The target is a DUF5648 domain-containing protein from Aspergillaceae.

Target sequence: MVKYSNLFALITAAFGVTAAAAPTTSPSTPQPIVSLYRAFNPRIHDHFYTTNLAEYTNAVQNLGYSAEQTACRIHSTEQWATVPLYRLYSGSRTDHFYTTSAAERDSALQNSGYSDEGIAGYIYPADSSLRLPGLTPLYRLYSQQVMDHFFTVSQAERDNTIGRLGYYDEGIAGYVFPPE

Starting nanobody, numbered sequentially along the chain: QVQLQESGGGLVMTGGSLRLSCAVSGRGFRLKEAAWFRQAPGKEREFVSGMRWDTGKTYSADSVKDRFTISRDKTKNTVYLQMNSLKPEDTAVYYCAAGVTPEYDTSPDAPITYYWGQGTQVTVSS

Co-folded model of the target and the binder:
């Protein structure tokens, strides 16, 4: 369950994510590469990403999010050379934040009012020289004005978001597989 | 600088076994990870089995996890792949990969540089 808050009077309990639904992967694929779904809530200006289809469906049907294009594909379990992609949420900022850096996660928890929402999946680190076939950068962008983190593999979407929507480029979050 | 030498490939009958070795040599590095990949003609290079060097945690593709075992000898900086119950679909060039950091960089965020061997052919005949 995703935590949502857009006012000081709104109190949300941390909804522990129930055990993720079983992966839908084919037995012949690498262990398992699953869709990272993307949704956007225009009222609170929040981009939300999850591999959990039930969580995604609930966000879209009940929590004010609109479905957007699938962001990418990532590993649902730890694989060789991968690291956790941590998910964090701040009710006061109404912002989901994702990082592979344990130091960045710990600082967000301790200093910036985020809560730990666990591991969204496993991706390849941004500073790794490993280039498996099919990997592409996942760009991270941030708007201070609306307090929103945005992630995309599309260079065109990245450039438009920087140039027309006033987001700052925060570099590459890691390497992932394209959607499809 | 860092060099990987694979050995142990060859021709084997279906149901047979082979043991691949990959010796990692050089100076000034700390070995962090090692793995075996394979590439059959006309296909992309695919992950077979790998390990975290320090802890010994292993990872294997589903297609091989009951038949192939990765292991290491830390004193020789050598990684092995024991391949049992071989099938014709295991025919491929097998590549060793090693991820390293500079010897004195103890940062948990130290960048890992990956090196590849030249490959060793495994052919499984019926």
């Amino acid at each position: 369950m995703v935590k949502y808050s857009n006012l000081f009077a709104l109190i949300t309990a941390a909804f522990g994510v129930t055990a993720a639904a079983a992966p839908t992967t084919s037995p012949s694929t690498p262990q398992p590469i699953v869709s990272l779904y993307r949704a956007f809530n225009p009222r609170i200006h929040d981009h939300f990403y999850t591999t959990n289809l039930a969580e995604y469906t609930n966000a879209v049907q009940n929590l004010g999010y609109s479905a957007e294009q699938t962001a990418c594909r990532i590993h649902s379990t730890e694989q060789w050379a991968t690291v956790p992609l941590y998910r964090l949420y701040s009710g006061s900022r109404t912002d989901h934040f994702y990082t592979t850096s344990a130091a960045e996660r710990d600082s967000a928890l301790q200093n910036s009012g985020y809560s730990d929402e666990g591991i969204a999946g496993y991706i390849y680190p941004a500073d790794s020289s490993l280039r498996l076939p099919g990997l592409t950068p996942l760009y991270r962008l941030y708007s201070q004005q609306v307090m929103d983190h945005f992630f995309t593999v599309s260079q065109a979407e990245r450039d438009n978001t920087i140039g027309r929507l006033g987001y700052y480029d925060e570099g590459i979050a890691g390497y992932v597989f394209p959607p499809e | 600088q860092v060099q990987l030498q694979e050995s142990g490939g060859g021709l084997v009958m279906t149901g047979g076994s082979l043991r691949l070795s990959c010796a990692v040599s050089g100076r000034g590095f700390r070995l962090k990870e090692a793995a075996w990949f394979r590439q059959a003609p006309g296909k992309e290079r695919e992950f077979v089995s790998g390990m975290r060097w320090d802890t010994g945690k292993t990872y294997s593709a589903d297609s091989v996890k009951d038949r192939f075992t990765i292991s290491r000898d830390k004193t020789k900086n050598t990684v092995y792949l024991q391949m049992n119950s071989l099938k014709p679909e295991d025919t491929a060039v097998y590549y060793c990969a090693a991820g390293v950091t500079p010897e004195y960089d103890t940062s948990p965020d130290a960048p890992i540089t990956y090196y590849w061997g030249q490959g060793t052919q495994v052919t499984v005949s019926s």

All structures here are computed, and every change in binding reflects how a prediction model scores the variant's interface, not a measurement.

What happens when the nanobody takes R52Y/K57R/Y114T, two swaps in CDR2 and one in CDR3? The predicted effect is strongly negative, so the starting design remains the running best. In that design, R52 and K57 form salt bridges with the target's E78, while Y114 rests against the target's W80 and L130. The variant cannot be placed reliably on the target. Losing a charge pair and an aromatic ring together is a plausible cause, but no single swap can be blamed.

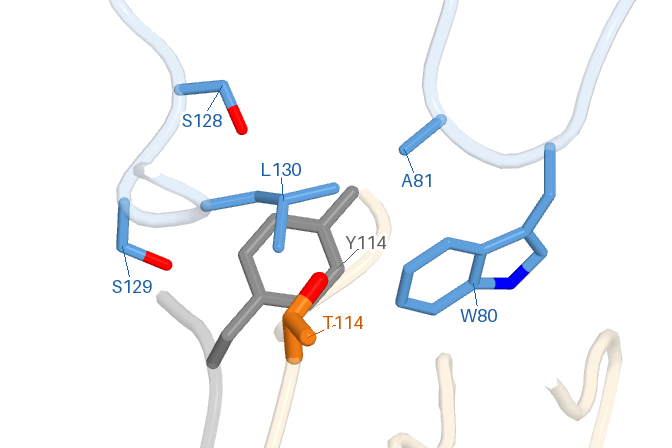
Y114T near the target's W80, S129 and L130, with the old side chain gray, the new one orange and target residues blue. Dashes in these pictures mark polar contacts in a single prediction; some don't hold up in repeat predictions, and the text doesn't count them.

How does E33W, in CDR1, compare? It is superior by the score and becomes the running best. The glutamate hydrogen-bonded to the target's W80 and the backbone of A81, whereas the tryptophan lies against both residues. The binder's A34 and M51 lose backbone bonds to W80, but its R52 gains contact with the target's E78, Q79 and W80. The benefit may come from removing an acid near E78 or from R52 settling in, as much as from the new ring.

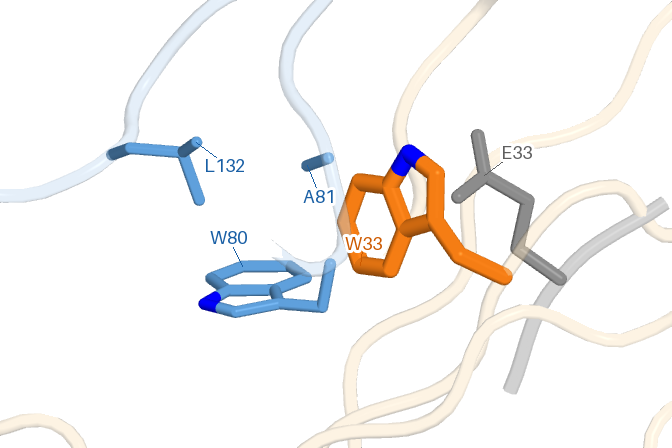
E33W beside the target's W80, A81 and L132.

With W33 in place, what does G28N/P111F/Y114W do to CDR1 and CDR3? It is expected to help, and all three swaps carry forward. Position 28 has no lasting target contact before or after. P111 had none in the running best either, but F111 lies along the target's D127, S128 and S129. Where Y114 touched the target's L130 and L132, W114 touches W80, A81 and L130 and hydrogen-bonds to S128.

The binder shifts, and its I112 pairs backbone to backbone with the target's D127 and S129, although R52 gives up its recent gains. A closer fit of CDR3 to this target loop probably explains the result, though the credit belongs to the swaps as a group.

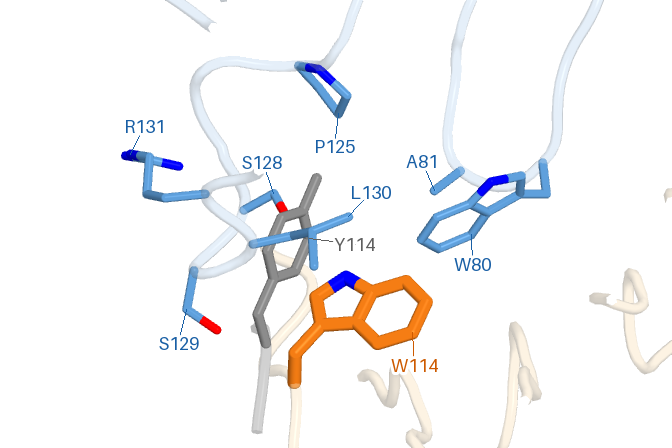
Y114W among the target's W80, A81, S128, S129 and L130.

What if position 33 changes again, through W33S? The predicted effect is positive, making this the running best. The tryptophan's contact with the target's W80 and A81 gives way to a hydrogen bond from serine to the W80 backbone. The binder's R52 also recovers its extra contacts with the target's E78, Q79 and W80. With W114 now occupying the same patch, a small polar residue may relieve crowding.

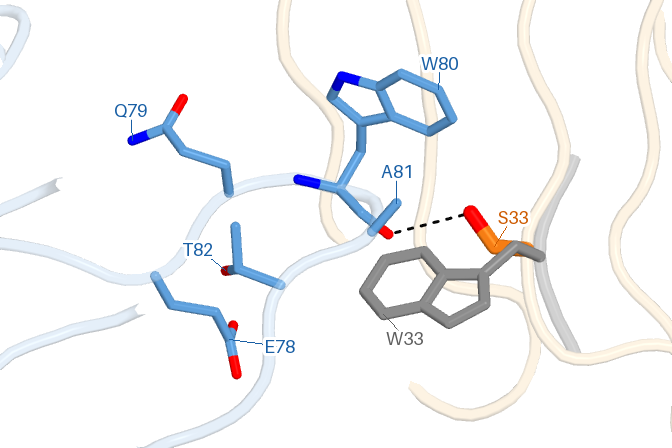
W33S next to the target's Q79, W80 and A81.

Where does A35V/R52H/Y59N, spanning CDR1 and CDR2, leave the design? It is far inferior by the score and is discarded. All three original residues touch the target's W80, and R52 and Y59 also hold its E78 through a salt bridge and a hydrogen bond. The model finds no convincing placement for the variant. Valine adds bulk, histidine is mostly uncharged and asparagine lacks a ring, so any of them could disturb this site.

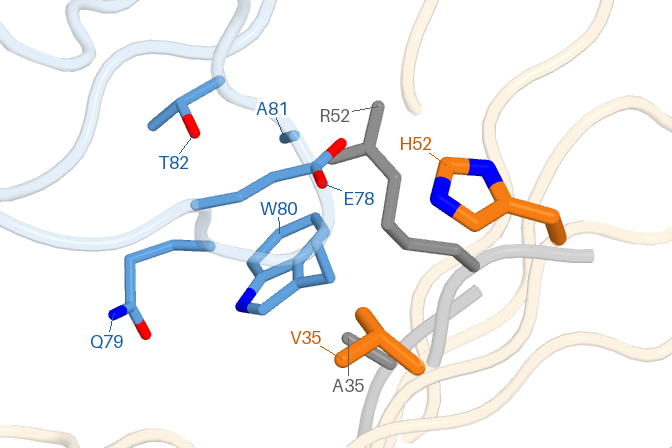
R52H and A35V around the target's E78, Q79 and W80.

What is the effect of D109G in CDR3? It is expected to hurt, so D109 stays. The aspartate hydrogen-bonds to the target's S101 and to the backbone of A102 and A103, at the start of a helix. Glycine only grazes the target's D127, and the binder's P108 loses touch with A102. Exposed backbone NH groups at a helix start are natural partners for a carboxylate, which probably makes D109 an anchor.

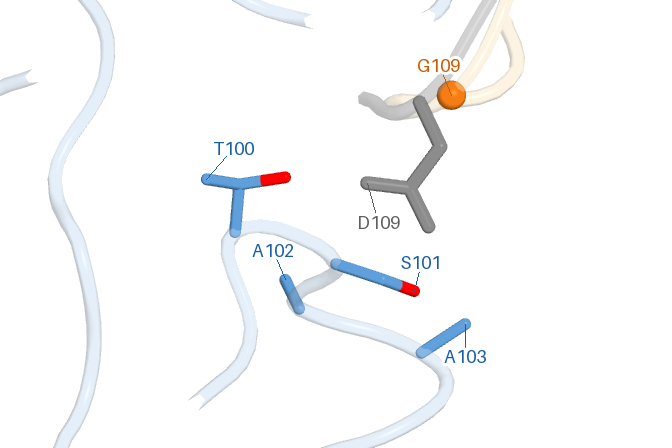
D109G by the target's S101, A102 and A103.

How does S33E/F111P/W114Y fare, restoring three starting residues while keeping N28? The predicted effect is large and negative, and the running best stands. E33 touches the target's W80 and A81 but lacks serine's bond to the W80 backbone. P111 reaches only the target's D127, and Y114 misses the A81 and S128 contacts that tryptophan made. The binder's R52 loses contacts too. These three positions together appear to account for the gains so far, since N28 does not sustain them alone.

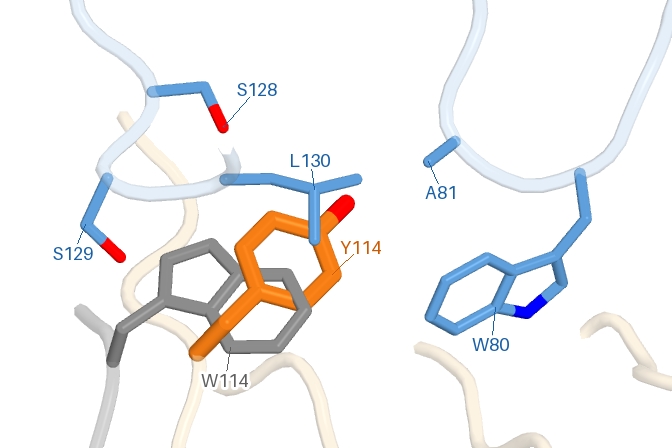
W114Y with the target's W80, A81, S128 and L130.

What comes of T113G, also in CDR3? The variant is much inferior by the score, so threonine is kept. T113 only brushes the target's S129, and glycine's contacts are similarly faint. Yet the binder shifts, gaining a few contacts while its D109 loses bonds to the target's S101 and A103 and its P108 leaves A102. Threonine may matter by holding CDR3 in a shape that flexible glycine does not maintain.

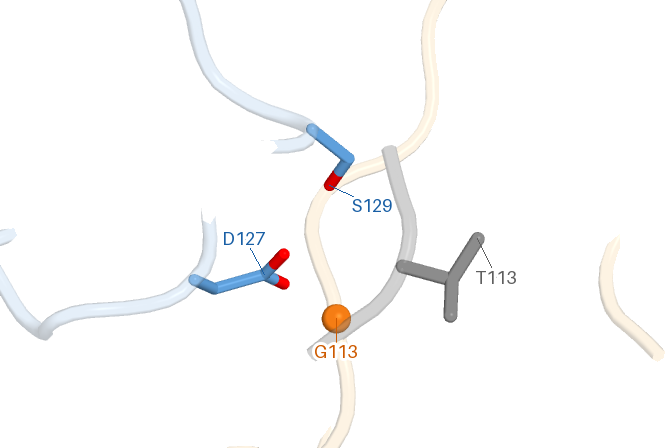
T113G near the target's D127 and S129.

How does the CDR2 swap R52I turn out on its own? It is expected to hurt and is not adopted. Isoleucine still rests against the target's E78 and W80. However, it cannot make arginine's salt bridge with E78 or its hydrogen bonds to the backbone of the target's Q79 and T82. Hydrophobic contact seems to be only part of this position's job.

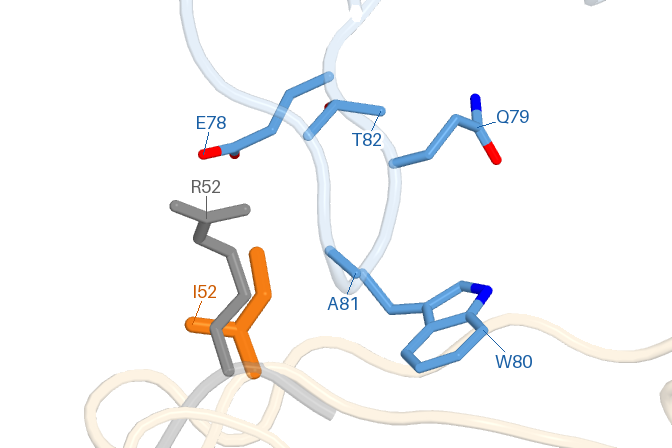
R52I facing the target's E78, Q79, W80 and T82.

And G50I, two residues earlier in the nanobody? Its predicted effect is sharply negative, leaving glycine in place. G50 makes only glancing contact with the target's W80, and with isoleucine there the model cannot settle on a binding arrangement. A likely reading is that the absence of a side chain leaves room for the W80 ring, and isoleucine takes that room away.

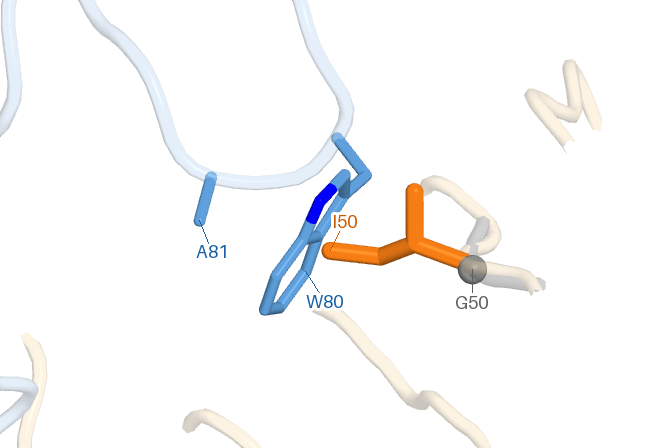
G50I by the target's W80 and A81, with the variant overlaid on the earlier design's pose.

Back in CDR3, what does I112N bring? It is expected to hurt considerably and is dropped. Isoleucine sits against the target's S128 while its backbone pairs with D127 and S129. Asparagine touches D127 but keeps only the backbone bond to S129, and the binder's D109 loses its hold on the target's S101 and A102. Branched isoleucine favors an extended backbone, which may support both the pairing and the anchor nearby.

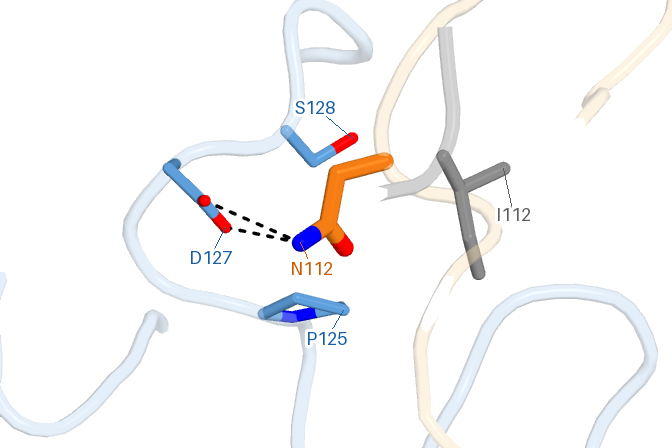
I112N beside the target's D127 and S128, with the old binder overlaid on the new pose.

What about K57R/Y59N/D109K, which alters CDR2 and CDR3 at once? It is inferior by the score, by a wide margin, and none of it is kept. R57 forms a salt bridge with the target's E78, which K57 by now only skims. N59 trades tyrosine's bond to E78 for bonds to the target's Q79 and the W80 backbone.

K109, meanwhile, makes none of aspartate's bonds to the target's helix, where a positive charge should be unwelcome. That loss may outweigh the new bonds, though the missing Y59 ring could also contribute.

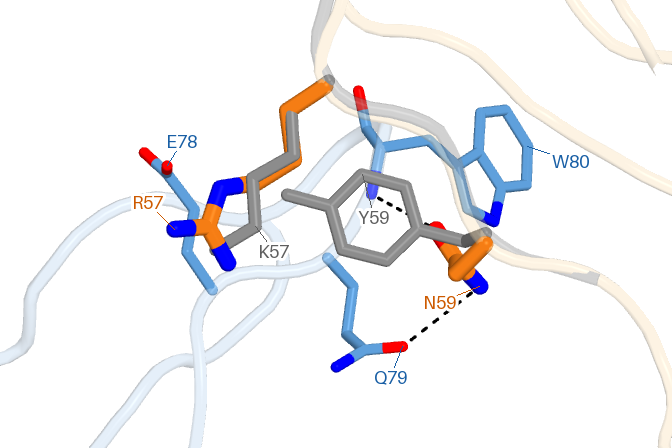
Y59N and K57R near the target's E78, Q79 and W80, with the old binder overlaid on the new pose.

How does leucine do at position 52, in R52L? The predicted effect is negative, and arginine remains. Leucine keeps just a faint contact with the target's E78, losing the salt bridge, the backbone bonds and the contact with W80. The binder's I112 and W114 also part from the target's S128 and A81, respectively. As with isoleucine, the missing ingredient is probably arginine's long, charged, hydrogen-bonding side chain.

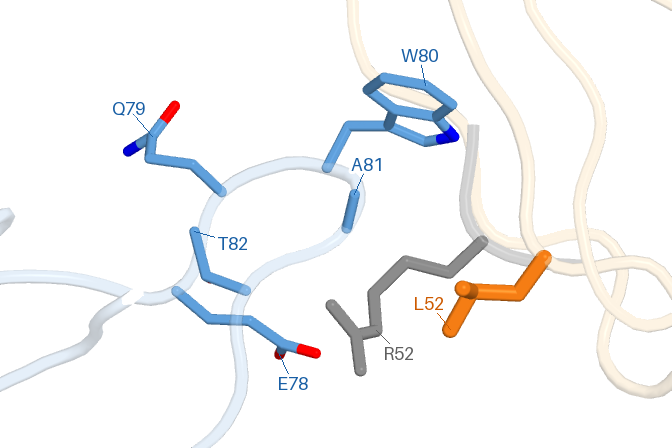
R52L opposite the target's E78, Q79, W80 and T82.

What follows from P108L in CDR3? The variant is inferior by the score, so the running best is unchanged. Proline and leucine both lie against the target's A102, and the contacts do not explain the difference. Proline's rigidity might help position the binder's neighboring D109.

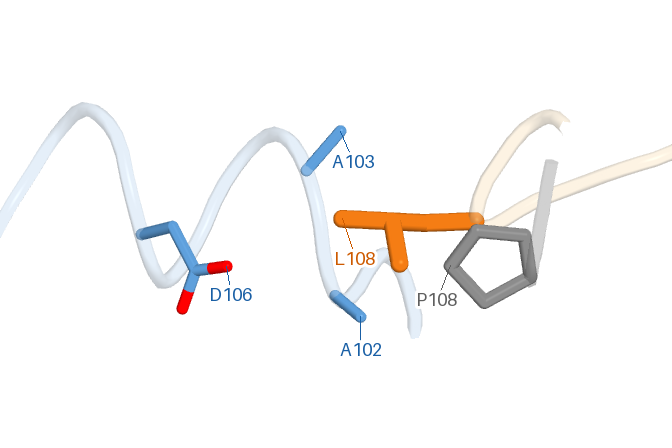
P108L next to the target's A102, A103 and D106.

What does the CDR3 swap W114Q do? It is expected to hurt a great deal, and tryptophan stays. Glutamine retains the backbone bond to the target's S129 and the contact with L130, but loses W80, A81 and the hydrogen bond to S128. The binder's S33 also loses its bond to the W80 backbone. Tryptophan's broad ring seems to bridge two target loops, consistent with the poorer showing of variants carrying tyrosine or threonine here.

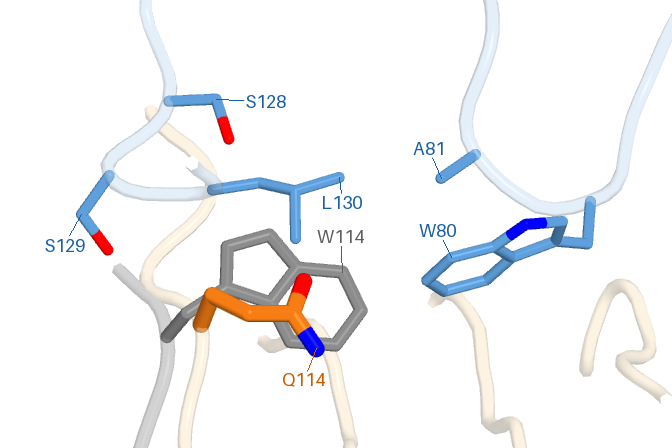
W114Q amid the target's W80, A81, S128, S129 and L130.

How does Y59K play out in CDR2? The predicted effect is heavily negative, and the swap is rejected. Tyrosine hydrogen-bonds to the target's E78 and lies against Q79 and W80. Lysine could in principle pair with E78, yet the variant yields no dependable complex. The flat ring probably matters more than added charge, which also fits the two variants containing N59.

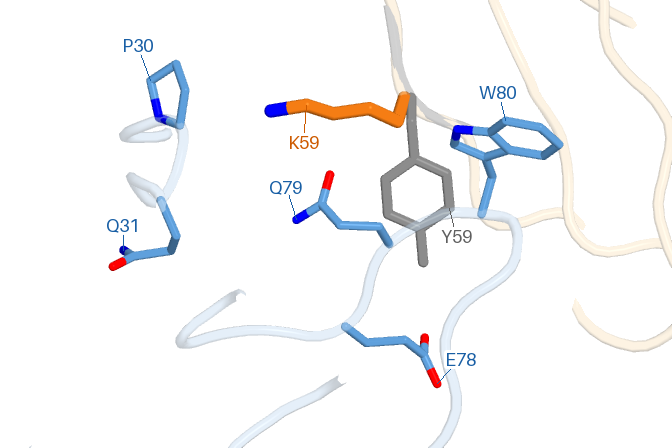
Y59K near the target's E78, Q79 and W80, with the variant overlaid on the earlier design's pose.

What happens with serine at position 109, in D109S? It is inferior by the score and is set aside. Despite its hydroxyl, serine makes none of aspartate's bonds to the target's S101, A102 and A103, and merely brushes D127. The binder's P108 again leaves A102. Alongside glycine and lysine, this suggests that the helix start calls for a carboxylate's charge and reach.

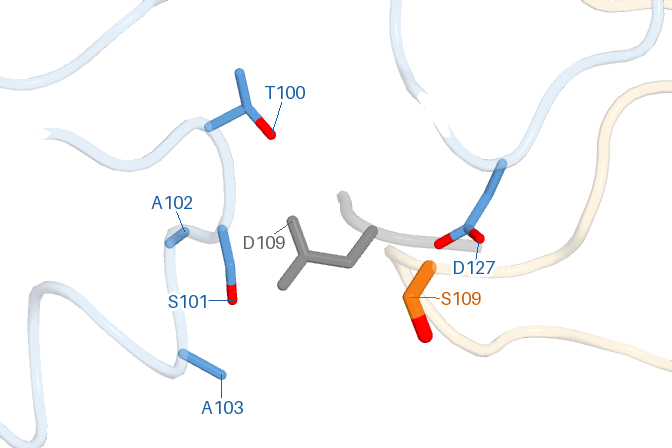
D109S with the target's S101, A102, A103 and D127.

What does S33N/M51L/F111H, one swap in each CDR, achieve? It is expected to hurt, so the running best holds. N33 keeps the bond to the target's W80 backbone and adds contact with A81, while L51 skims W80 just as methionine did. H111 gains hydrogen bonds to the target's D127 but loses phenylalanine's contact with S129. The contacts single out no culprit, and the extra hydrogen bonds do not yield a better prediction.

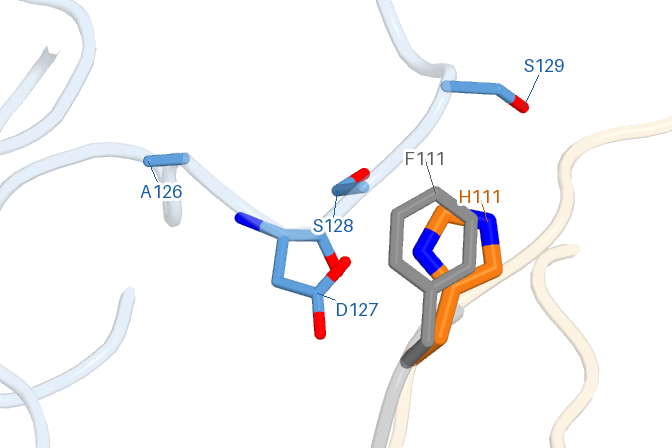
F111H along the target's D127, S128 and S129.

The best design overall carries G28N/E33S/P111F/Y114W. It is far superior to the start by the score, and its interface is predicted with confidence.

Final sequence: QVQLQESGGGLVMTGGSLRLSCAVSGRNFRLKSAAWFRQAPGKEREFVSGMRWDTGKTYSADSVKDRFTISRDKTKNTVYLQMNSLKPEDTAVYYCAAGVTPEYDTSPDAFITWYWGQGTQVTVSS

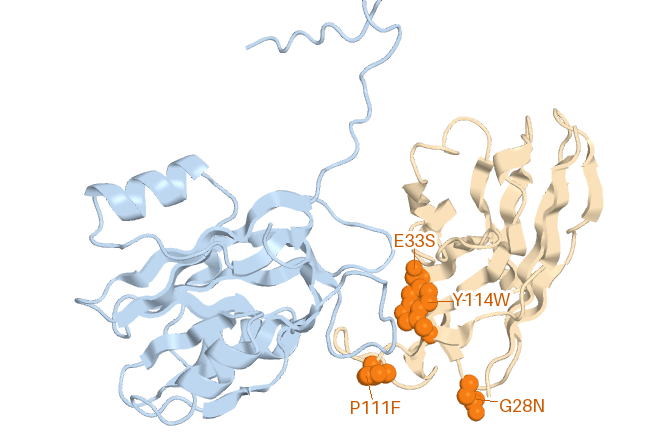
The whole final complex, with the target pale blue, the binder pale orange and side chains that differ from the start as orange spheres.

The predictions favor a binder that surrounds the target's W80. The nanobody does this with framework residues F37 and F47 and with A35, Y59 and W114, while glycine at 50 and a small polar serine at 33 appear to leave room. Along the target's E78 to T82, the preferred partners are arginine at 52, for its salt bridge and backbone bonds, and tyrosine at 59, for its ring and hydroxyl.

In CDR3, the predictions favor phenylalanine at 111 and isoleucine at 112 along the target's D127 to S129, with tryptophan at 114 linking that loop to W80. They also favor aspartate at 109 against the target's S101 to A103, with P108 and T113 apparently maintaining the loop's shape.

The changes they disfavor are bulk at binder position 50, aliphatic replacements for R52, loss of the rings at 59 and 114, removal of the acid at 109, and swaps at 108, 112 or 113 that may loosen CDR3.